Scientist: The target is a 4-oxalocrotonate tautomerase-like domain-containing protein, and the starting design is a 91-residue minibinder.

Target: MPYIRIKAYPKDEDTKKKVVEEINDIFLKYWGCPQEALCISLEEVEPEKWNESVREVEILPNKEKMMIFDGKKQY

Starting design: SYSHLSTRERLLLIHRAIARVIARFIQNEGRPFGVWIRIRVPVPEEEEEELGENNGENELEISLALDPEATPEENAARIREFIDAVDRGEI

Structure prediction before any mutation:
């Protein structure tokens, strides 16, 4: 039921796995769901595609839902 | 146990914890780096009143995005300020 979606610049597989594992453990601890209820996806986005694949479609339309927007606090 | 907290309060703790992970990751990165994370979780029926009935959804969504043109140090500092604000109860 919880669904975490990540888009990020490309990184090595070990780093991606570690970040996903750490986020997974955070949800198991603070949300308290069973492992099988948790979905985490990570999609690599090339820097030259960032504006069209992330900024314009995910970030700008959802500014009110951002706690940190472009690295700046929104609270 | 966190079962006594509302959905919003638990999402703030989760978002704070994720921000720590990202800040540590950025410190190991020597270049500007783009990250966007969207968290969607179900909302108990008891809390639906506070979120309204406008779209009939039983989910809450919160997101975090880093400035890919800022330095890793600038982004890490912004993340630390967010964490401190949560710890001070300002959020």

How does the binder sit?

Colleague: Its first helix lies against target Ile23, Ile26, Phe27, Tyr30 and Trp31, while its first strand pairs with the target through backbone hydrogen bonds to Tyr3, Arg5 and Lys7. Its third helix reaches target Ile68 and Tyr75. All the structures are computed, as are the binding outcomes drawn from them; nothing is measured.

Scientist: Take Trp36Leu + Arg78Phe in the binder. Trp36, on the first strand, touches target Arg5, Lys7, Trp50, Val54, Glu58 and Ile59. Arg78, on the third helix, has no stable contact.

Colleague: This variant ranks better and becomes the current lead. Leu36 keeps the backbone bond to target Lys7, gives up packing against Arg5 and Lys7, and adds Met66. Phe78 reaches target Gly71. Both plausibly suit nonpolar surroundings, but their contributions can't be separated.

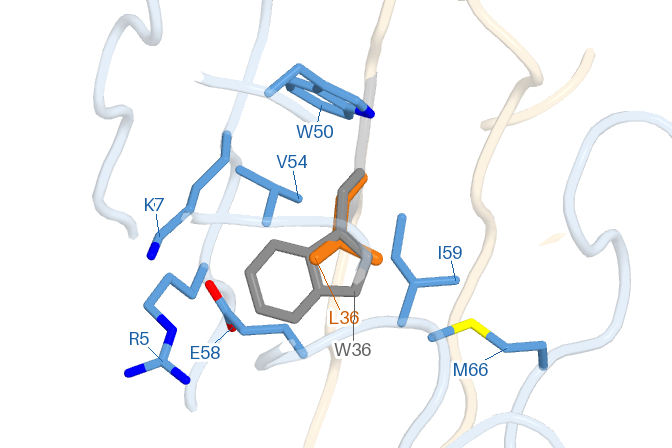
Trp36Leu near target Trp50, Val54, Ile59 and Met66, with the old side chain gray, the new one orange and target residues blue. Each close-up shows one of several predicted models, with close polar atoms joined by dashes; the text goes by what most predictions agree on, which may be fewer bonds.

Scientist: What about Ile14Val + Phe82Val? Ile14, on the first helix, touches target Ile26, Phe27, Tyr30 and Trp31; Phe82, on the third, meets Met67 and Ile68.

Colleague: The pair underperforms in silico. Val14 loses target Tyr30 and Trp31, and Val82 loses Met67. The smaller side chains probably leave hydrophobic space unfilled.

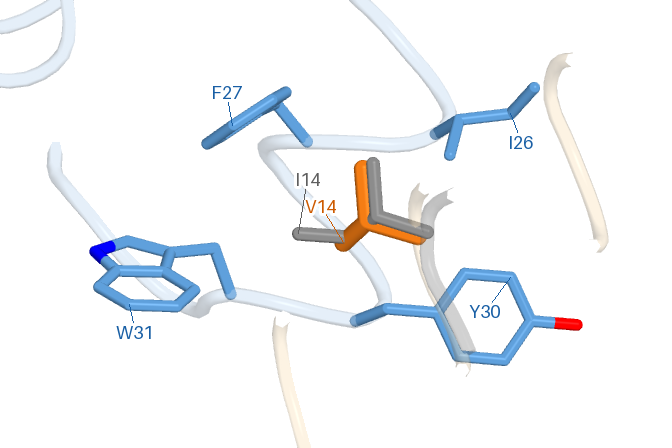
Ile14Val beside target Ile26, Phe27, Tyr30 and Trp31.

Scientist: And Ser63Gly? On the second strand, Ser63 rests against target Met66 and makes backbone bonds to Lys65 and Met67.

Colleague: It is predicted to strengthen binding, so it joins the current lead. Gly63 keeps those bonds without the Met66 packing. Removing the side chain may let the backbones settle together, though the contacts alone don't explain the gain.

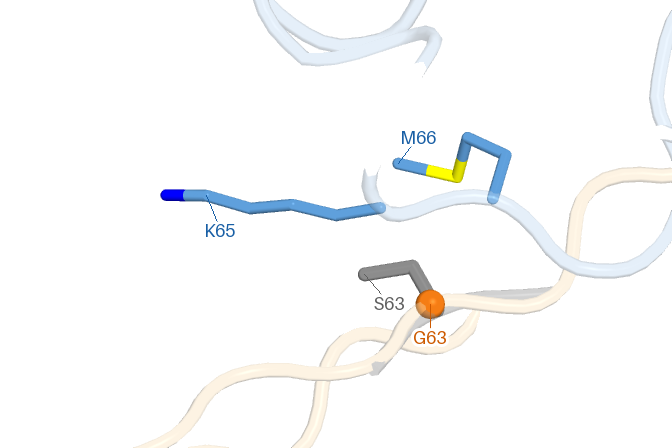
Ser63Gly beside target Lys65 and Met66.

Scientist: How does Ala17Tyr fare? Ala17, on the first helix, touches target Ile26.

Colleague: It ranks lower. Tyr17 adds target Tyr30, but binder Thr7 loses Trp31. The ring may be too bulky here, shifting the helix.

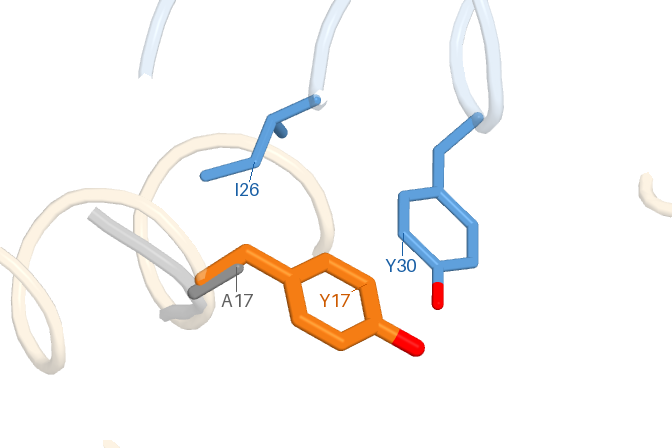
Ala17Tyr beside target Ile26 and Tyr30.

Scientist: Consider Asp67Trp + Phe78Tyr. The loop residue Asp67 sits against the like-charged target Asp70, and Phe78 now touches Ile68 and Gly71.

Colleague: That comes out behind in the prediction. Trp67 removes the charge pairing and reaches target Arg55, while Tyr78 loses Ile68. Either the added bulk or the new hydroxyl could outweigh any electrostatic relief.

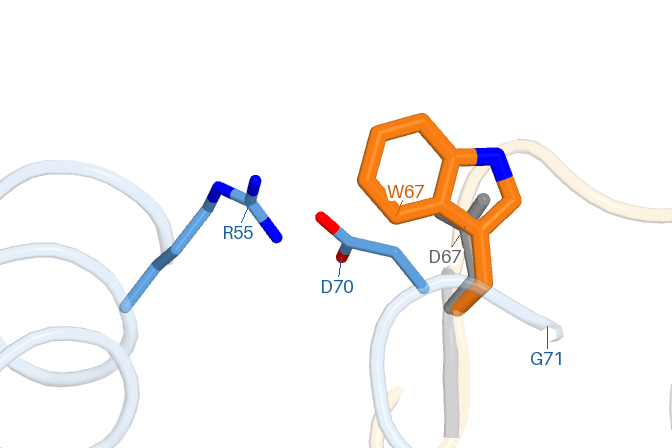
Asp67Trp near target Arg55, Asp70 and Gly71.

Scientist: What of Phe25His + Val41Ile? Phe25, on the first helix, meets target Thr15; Val41, on the first strand, meets Phe27 and Trp31.

Colleague: Together they rank worse. His25 moves to target Val19 and hydrogen-bonds to Glu22, while Ile41 trades Phe27 for Pro2. The new bond may not repay the disturbed nonpolar packing.

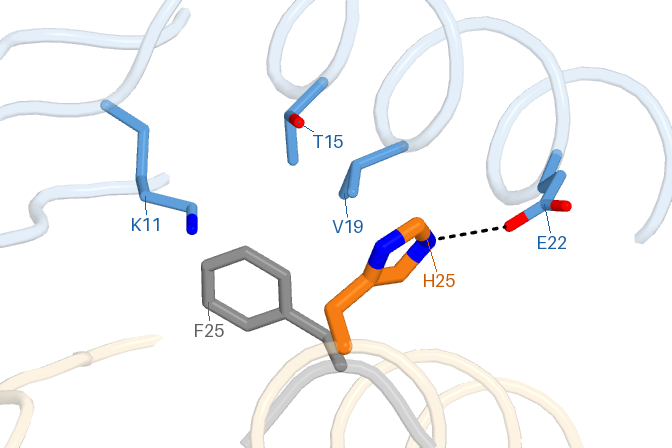
Phe25His near target Lys11, Thr15, Val19 and Glu22.

Scientist: And Ile62Tyr + Phe78Leu? Ile62, on the second strand, lies against target Met67, and Phe78 against Ile68 and Gly71.

Colleague: The ranking is about level, so the current lead stays. Tyr62 keeps target Met67, and Leu78 touches Gly71 and Lys72. Both sites may have some latitude, unless the effects cancel.

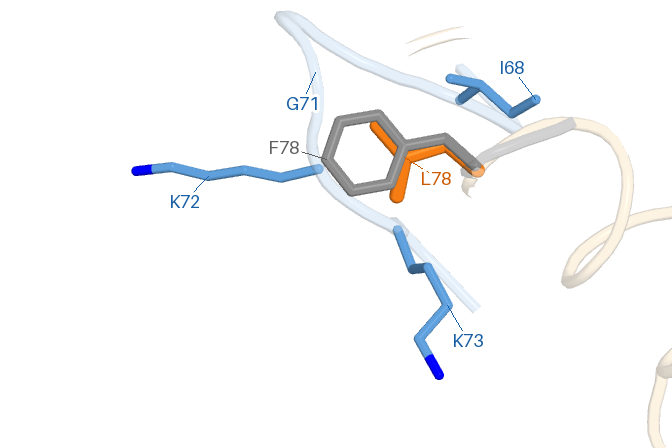
Phe78Leu near target Ile68, Gly71, Lys72 and Lys73.

Scientist: How about Ile62Phe + Ala85Gly? Ile62 touches target Met67, and Ala85, on the third helix, touches Tyr75.

Colleague: This variant ranks lower. Phe62 retains target Met67, but Gly85 has no lasting contact, and binder Glu81 and Phe82 lose their hydrogen bonds to Tyr75. Glycine may loosen the helix, although that swap isn't isolated.

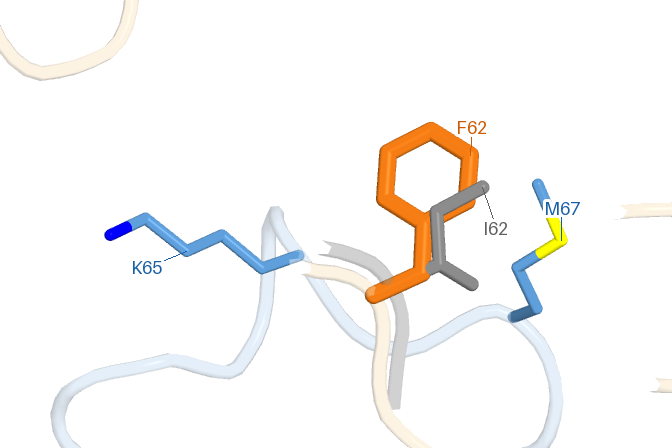
Ile62Phe beside target Lys65 and Met67.

Scientist: Take Ile39Thr + Arg40Lys, on the first strand. Ile39 contacts target Ile4 and Phe27, and Arg40 makes a backbone bond to Tyr3.

Colleague: They are predicted to weaken binding. Thr39 loses target Ile4; Lys40 keeps the backbone bond but lies near the positive Arg5. Poorer hydrophobic burial and charge repulsion are both plausible causes.

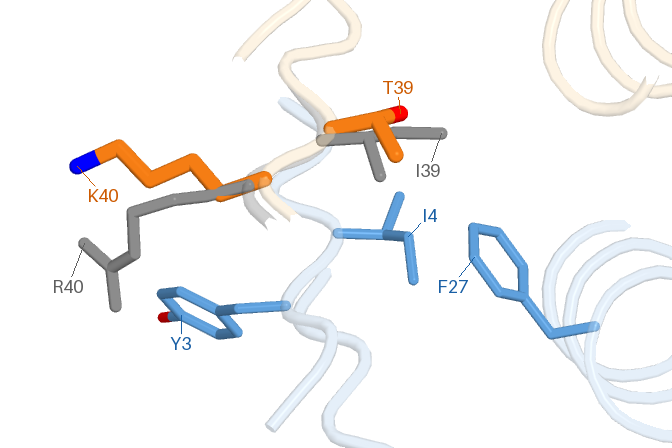
Ile39Thr + Arg40Lys beside target Tyr3, Ile4 and Phe27.

Scientist: What does Ile14Lys do? In the current lead, Ile14 nestles against target Phe27, Tyr30 and Trp31.

Colleague: It ranks far worse. Lys14 hydrogen-bonds to the target Tyr30 backbone and still touches Tyr30 and Trp31, but loses Phe27. Binder Ile18 also loses Ile23 and Ile26. A charge in this hydrophobic patch probably disrupts the neighboring packing too.

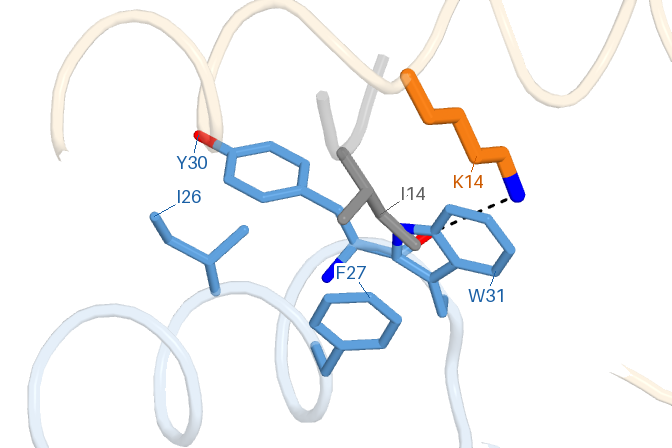
Ile14Lys beside target Ile26, Phe27, Tyr30 and Trp31.

Scientist: And Thr7Asn + Arg10Met, early in the first helix? Both old residues touch target Trp31, and Arg10 hydrogen-bonds to its backbone.

Colleague: In silico, the variant underperforms. Both new residues still touch target Trp31, and Met10 adds Tyr30, but the hydrogen bond is gone. That loss may matter, though Asn7 could contribute.

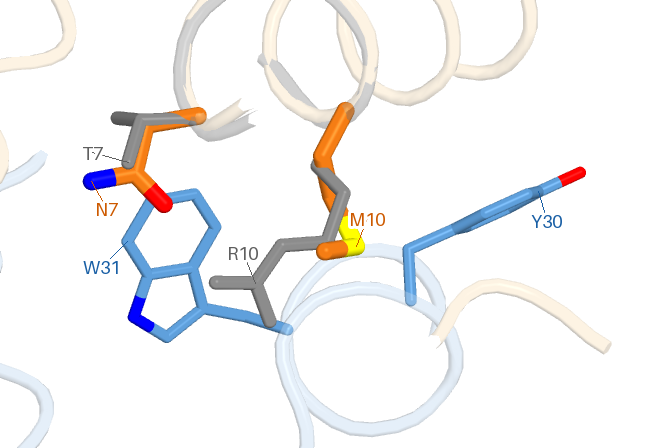
Thr7Asn + Arg10Met beside target Tyr30 and Trp31.

Scientist: What about Glu29Asp? Glu29, on the first helix, forms a salt bridge with target Lys11.

Colleague: It comes out behind in the prediction. The bridge survives, but binder Phe33 loses target Tyr9. The shorter side chain may keep its partner only by pulling the adjacent loop out of place.

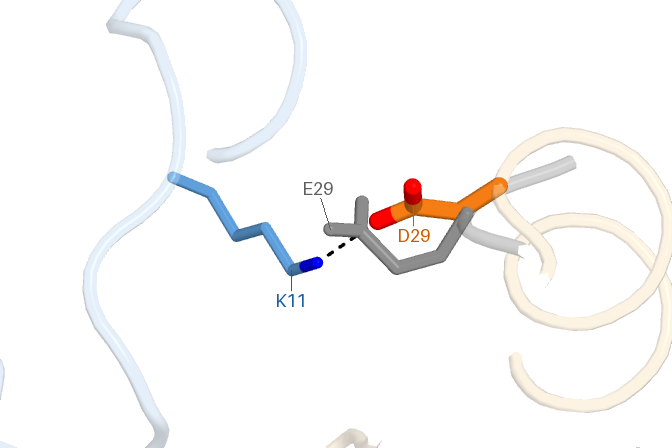
Glu29Asp beside target Lys11.

Scientist: How does Ile79Leu fare? Ile79, on the third helix, only grazes target Ile68.

Colleague: It ranks higher and is carried into the current lead. Leu79 is just as peripheral, but binder Leu64 gains target Met67. The benefit may be indirect, with leucine's different branching adjusting the binder's own packing.

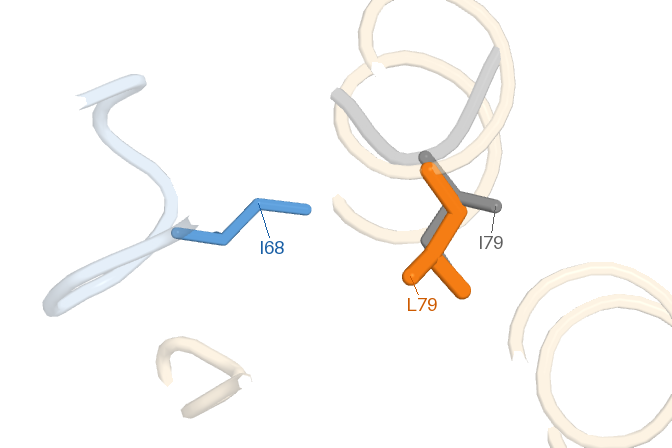
Ile79Leu near target Ile68.

Scientist: Consider Arg10Met + Gly34Phe. Arg10 bonds to the backbone of target Trp31, and Gly34, in the loop before the first strand, to that of Tyr9.

Colleague: The pair ranks far lower. Met10 again lacks the hydrogen bond. Phe34 keeps its own and leans on target Tyr9, but binder Phe33 loses Tyr9, and Phe25 and Glu29 stop packing against Lys11. A ring replacing glycine may distort the loop, compounding any cost of Met10.

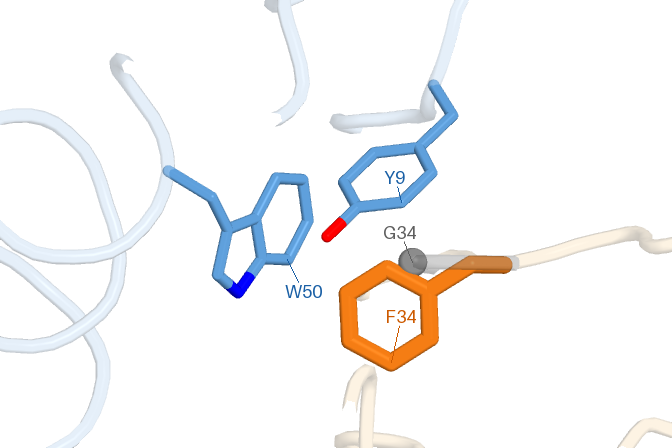
Gly34Phe near target Tyr9 and Trp50.

Scientist: And Phe25His + Leu64Tyr? Phe25 now touches target Lys11 and Thr15; Leu64, on the second strand, touches Met67 and Ile68.

Colleague: Weaker binding is predicted. His25 again turns to target Val19 and Glu22, Tyr64 loses Met67, and binder Phe82 loses Ile68. Both variants containing His25 fall behind, which casts suspicion on it, but each has another swap.

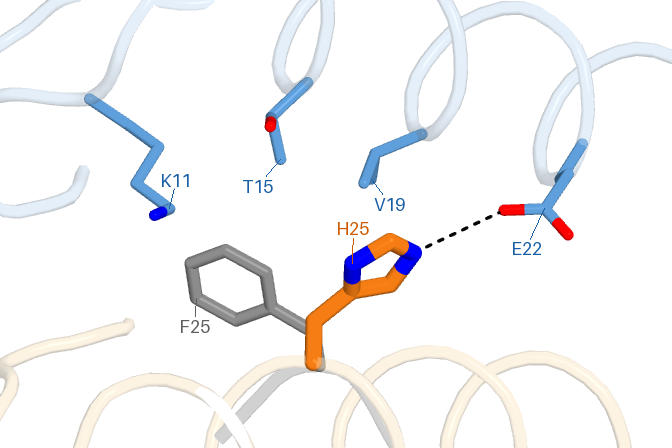
Phe25His near target Lys11, Thr15, Val19 and Glu22.

Scientist: What of Leu36Phe? Leu36 sits among target Trp50, Val54, Glu58, Ile59 and Met66.

Colleague: It ranks about the same and isn't kept. Phe36 holds those contacts and adds packing against target Arg5 and Lys7, apparently for no net benefit.

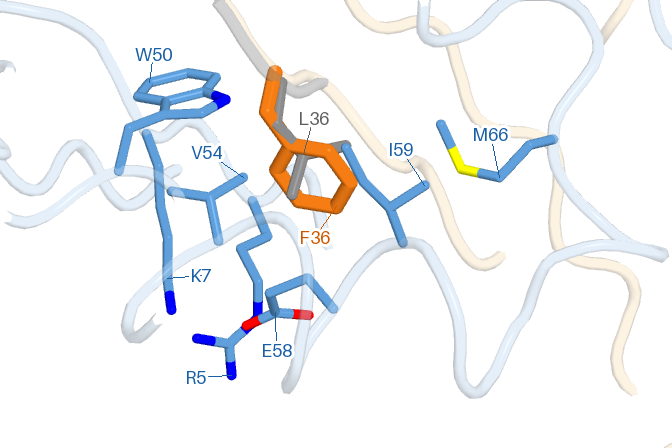
Leu36Phe among target Arg5, Lys7, Trp50, Val54, Glu58, Ile59 and Met66.

Scientist: And Leu36Met, replacing the same leucine in that pocket?

Colleague: The prediction hardly changes, and leucine stays. Met36 touches target Lys7 in place of Met66 and keeps the rest, including the backbone bond. The pocket seems to accept several hydrophobic shapes.

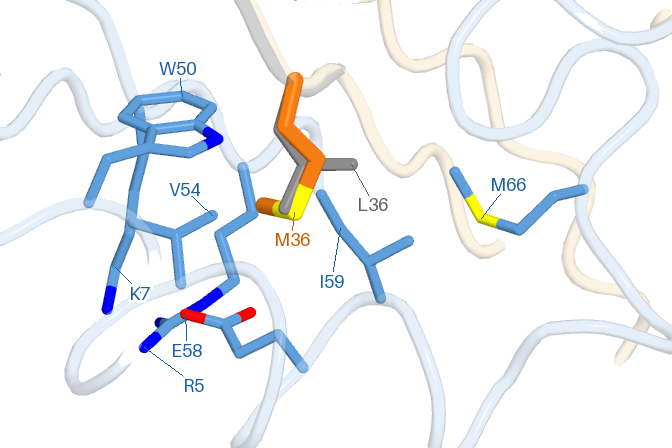
Leu36Met among target Arg5, Lys7, Trp50, Val54, Glu58, Ile59 and Met66.

Scientist: How about Pro68Trp? Pro68, in the loop after the second strand, rests on target Tyr9 and Trp50.

Colleague: It ranks worse. Trp68 keeps target Trp50 and reaches Asn51 and Arg55, but leaves Tyr9. Proline's compact, rigid ring probably fits this corner better.

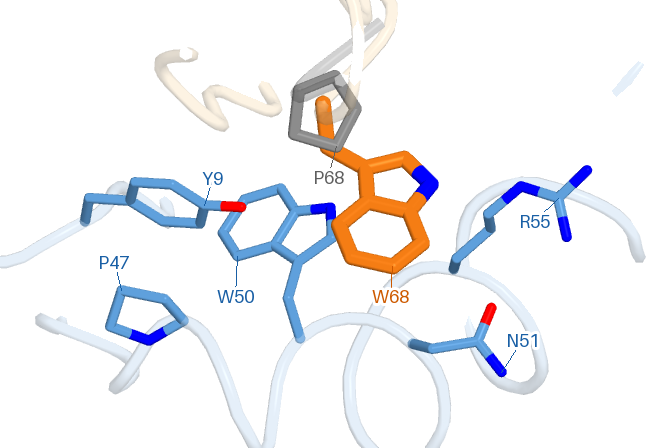
Pro68Trp near target Tyr9, Pro47, Trp50, Asn51 and Arg55.

Scientist: Which design is best overall?

Colleague: The one carrying Trp36Leu + Ser63Gly + Arg78Phe + Ile79Leu. It ranks far better than the start, and its interface is predicted with confidence.

Final design: SYSHLSTRERLLLIHRAIARVIARFIQNEGRPFGVLIRIRVPVPEEEEEELGENNGENELEIGLALDPEATPEENAAFLREFIDAVDRGEI

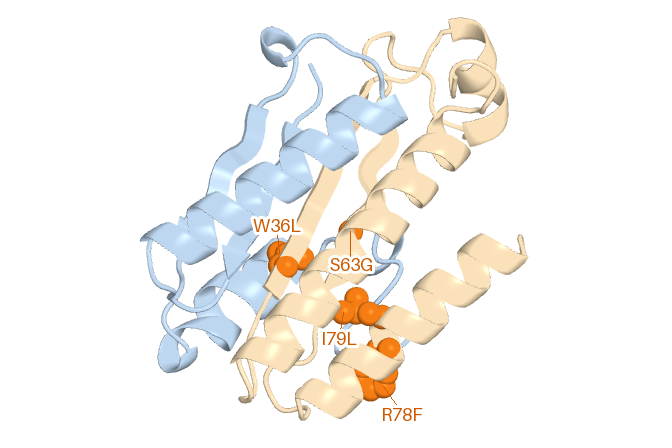
The final complex, with the target pale blue, the binder pale orange and side chains that differ from the start as orange spheres.

Scientist: So what does this target want from a binder?

Colleague: The predictions favor hydrophobic cover for the target patch of Ile23, Ile26, Phe27, Tyr30 and Trp31, supplied by binder Ile14, Ile18, Ile39 and Val41, with a small alanine at 17. Around that patch, they favor Glu29 reaching target Lys11 and, less certainly, Phe25 and a hydrogen-bonding Arg10.

The binder's first strand pairs with the target backbone from Tyr3 to Lys7, and its second with Lys65 through Gly71. Here the predictions favor glycine at binder position 63, and leucine, phenylalanine or methionine at 36. Binder Leu64, Phe78, Phe82 and Ala85 provide nonpolar cover for the target stretch from Met67 to Tyr75, with Leu79 behind them.

Above all, they argue against a charge at binder position 14. They also disfavor large rings at 17 and 68, and probably at 34, as well as shrinking the buried hydrophobic side chains. An added contact seems to be worth little when it displaces the packing around it.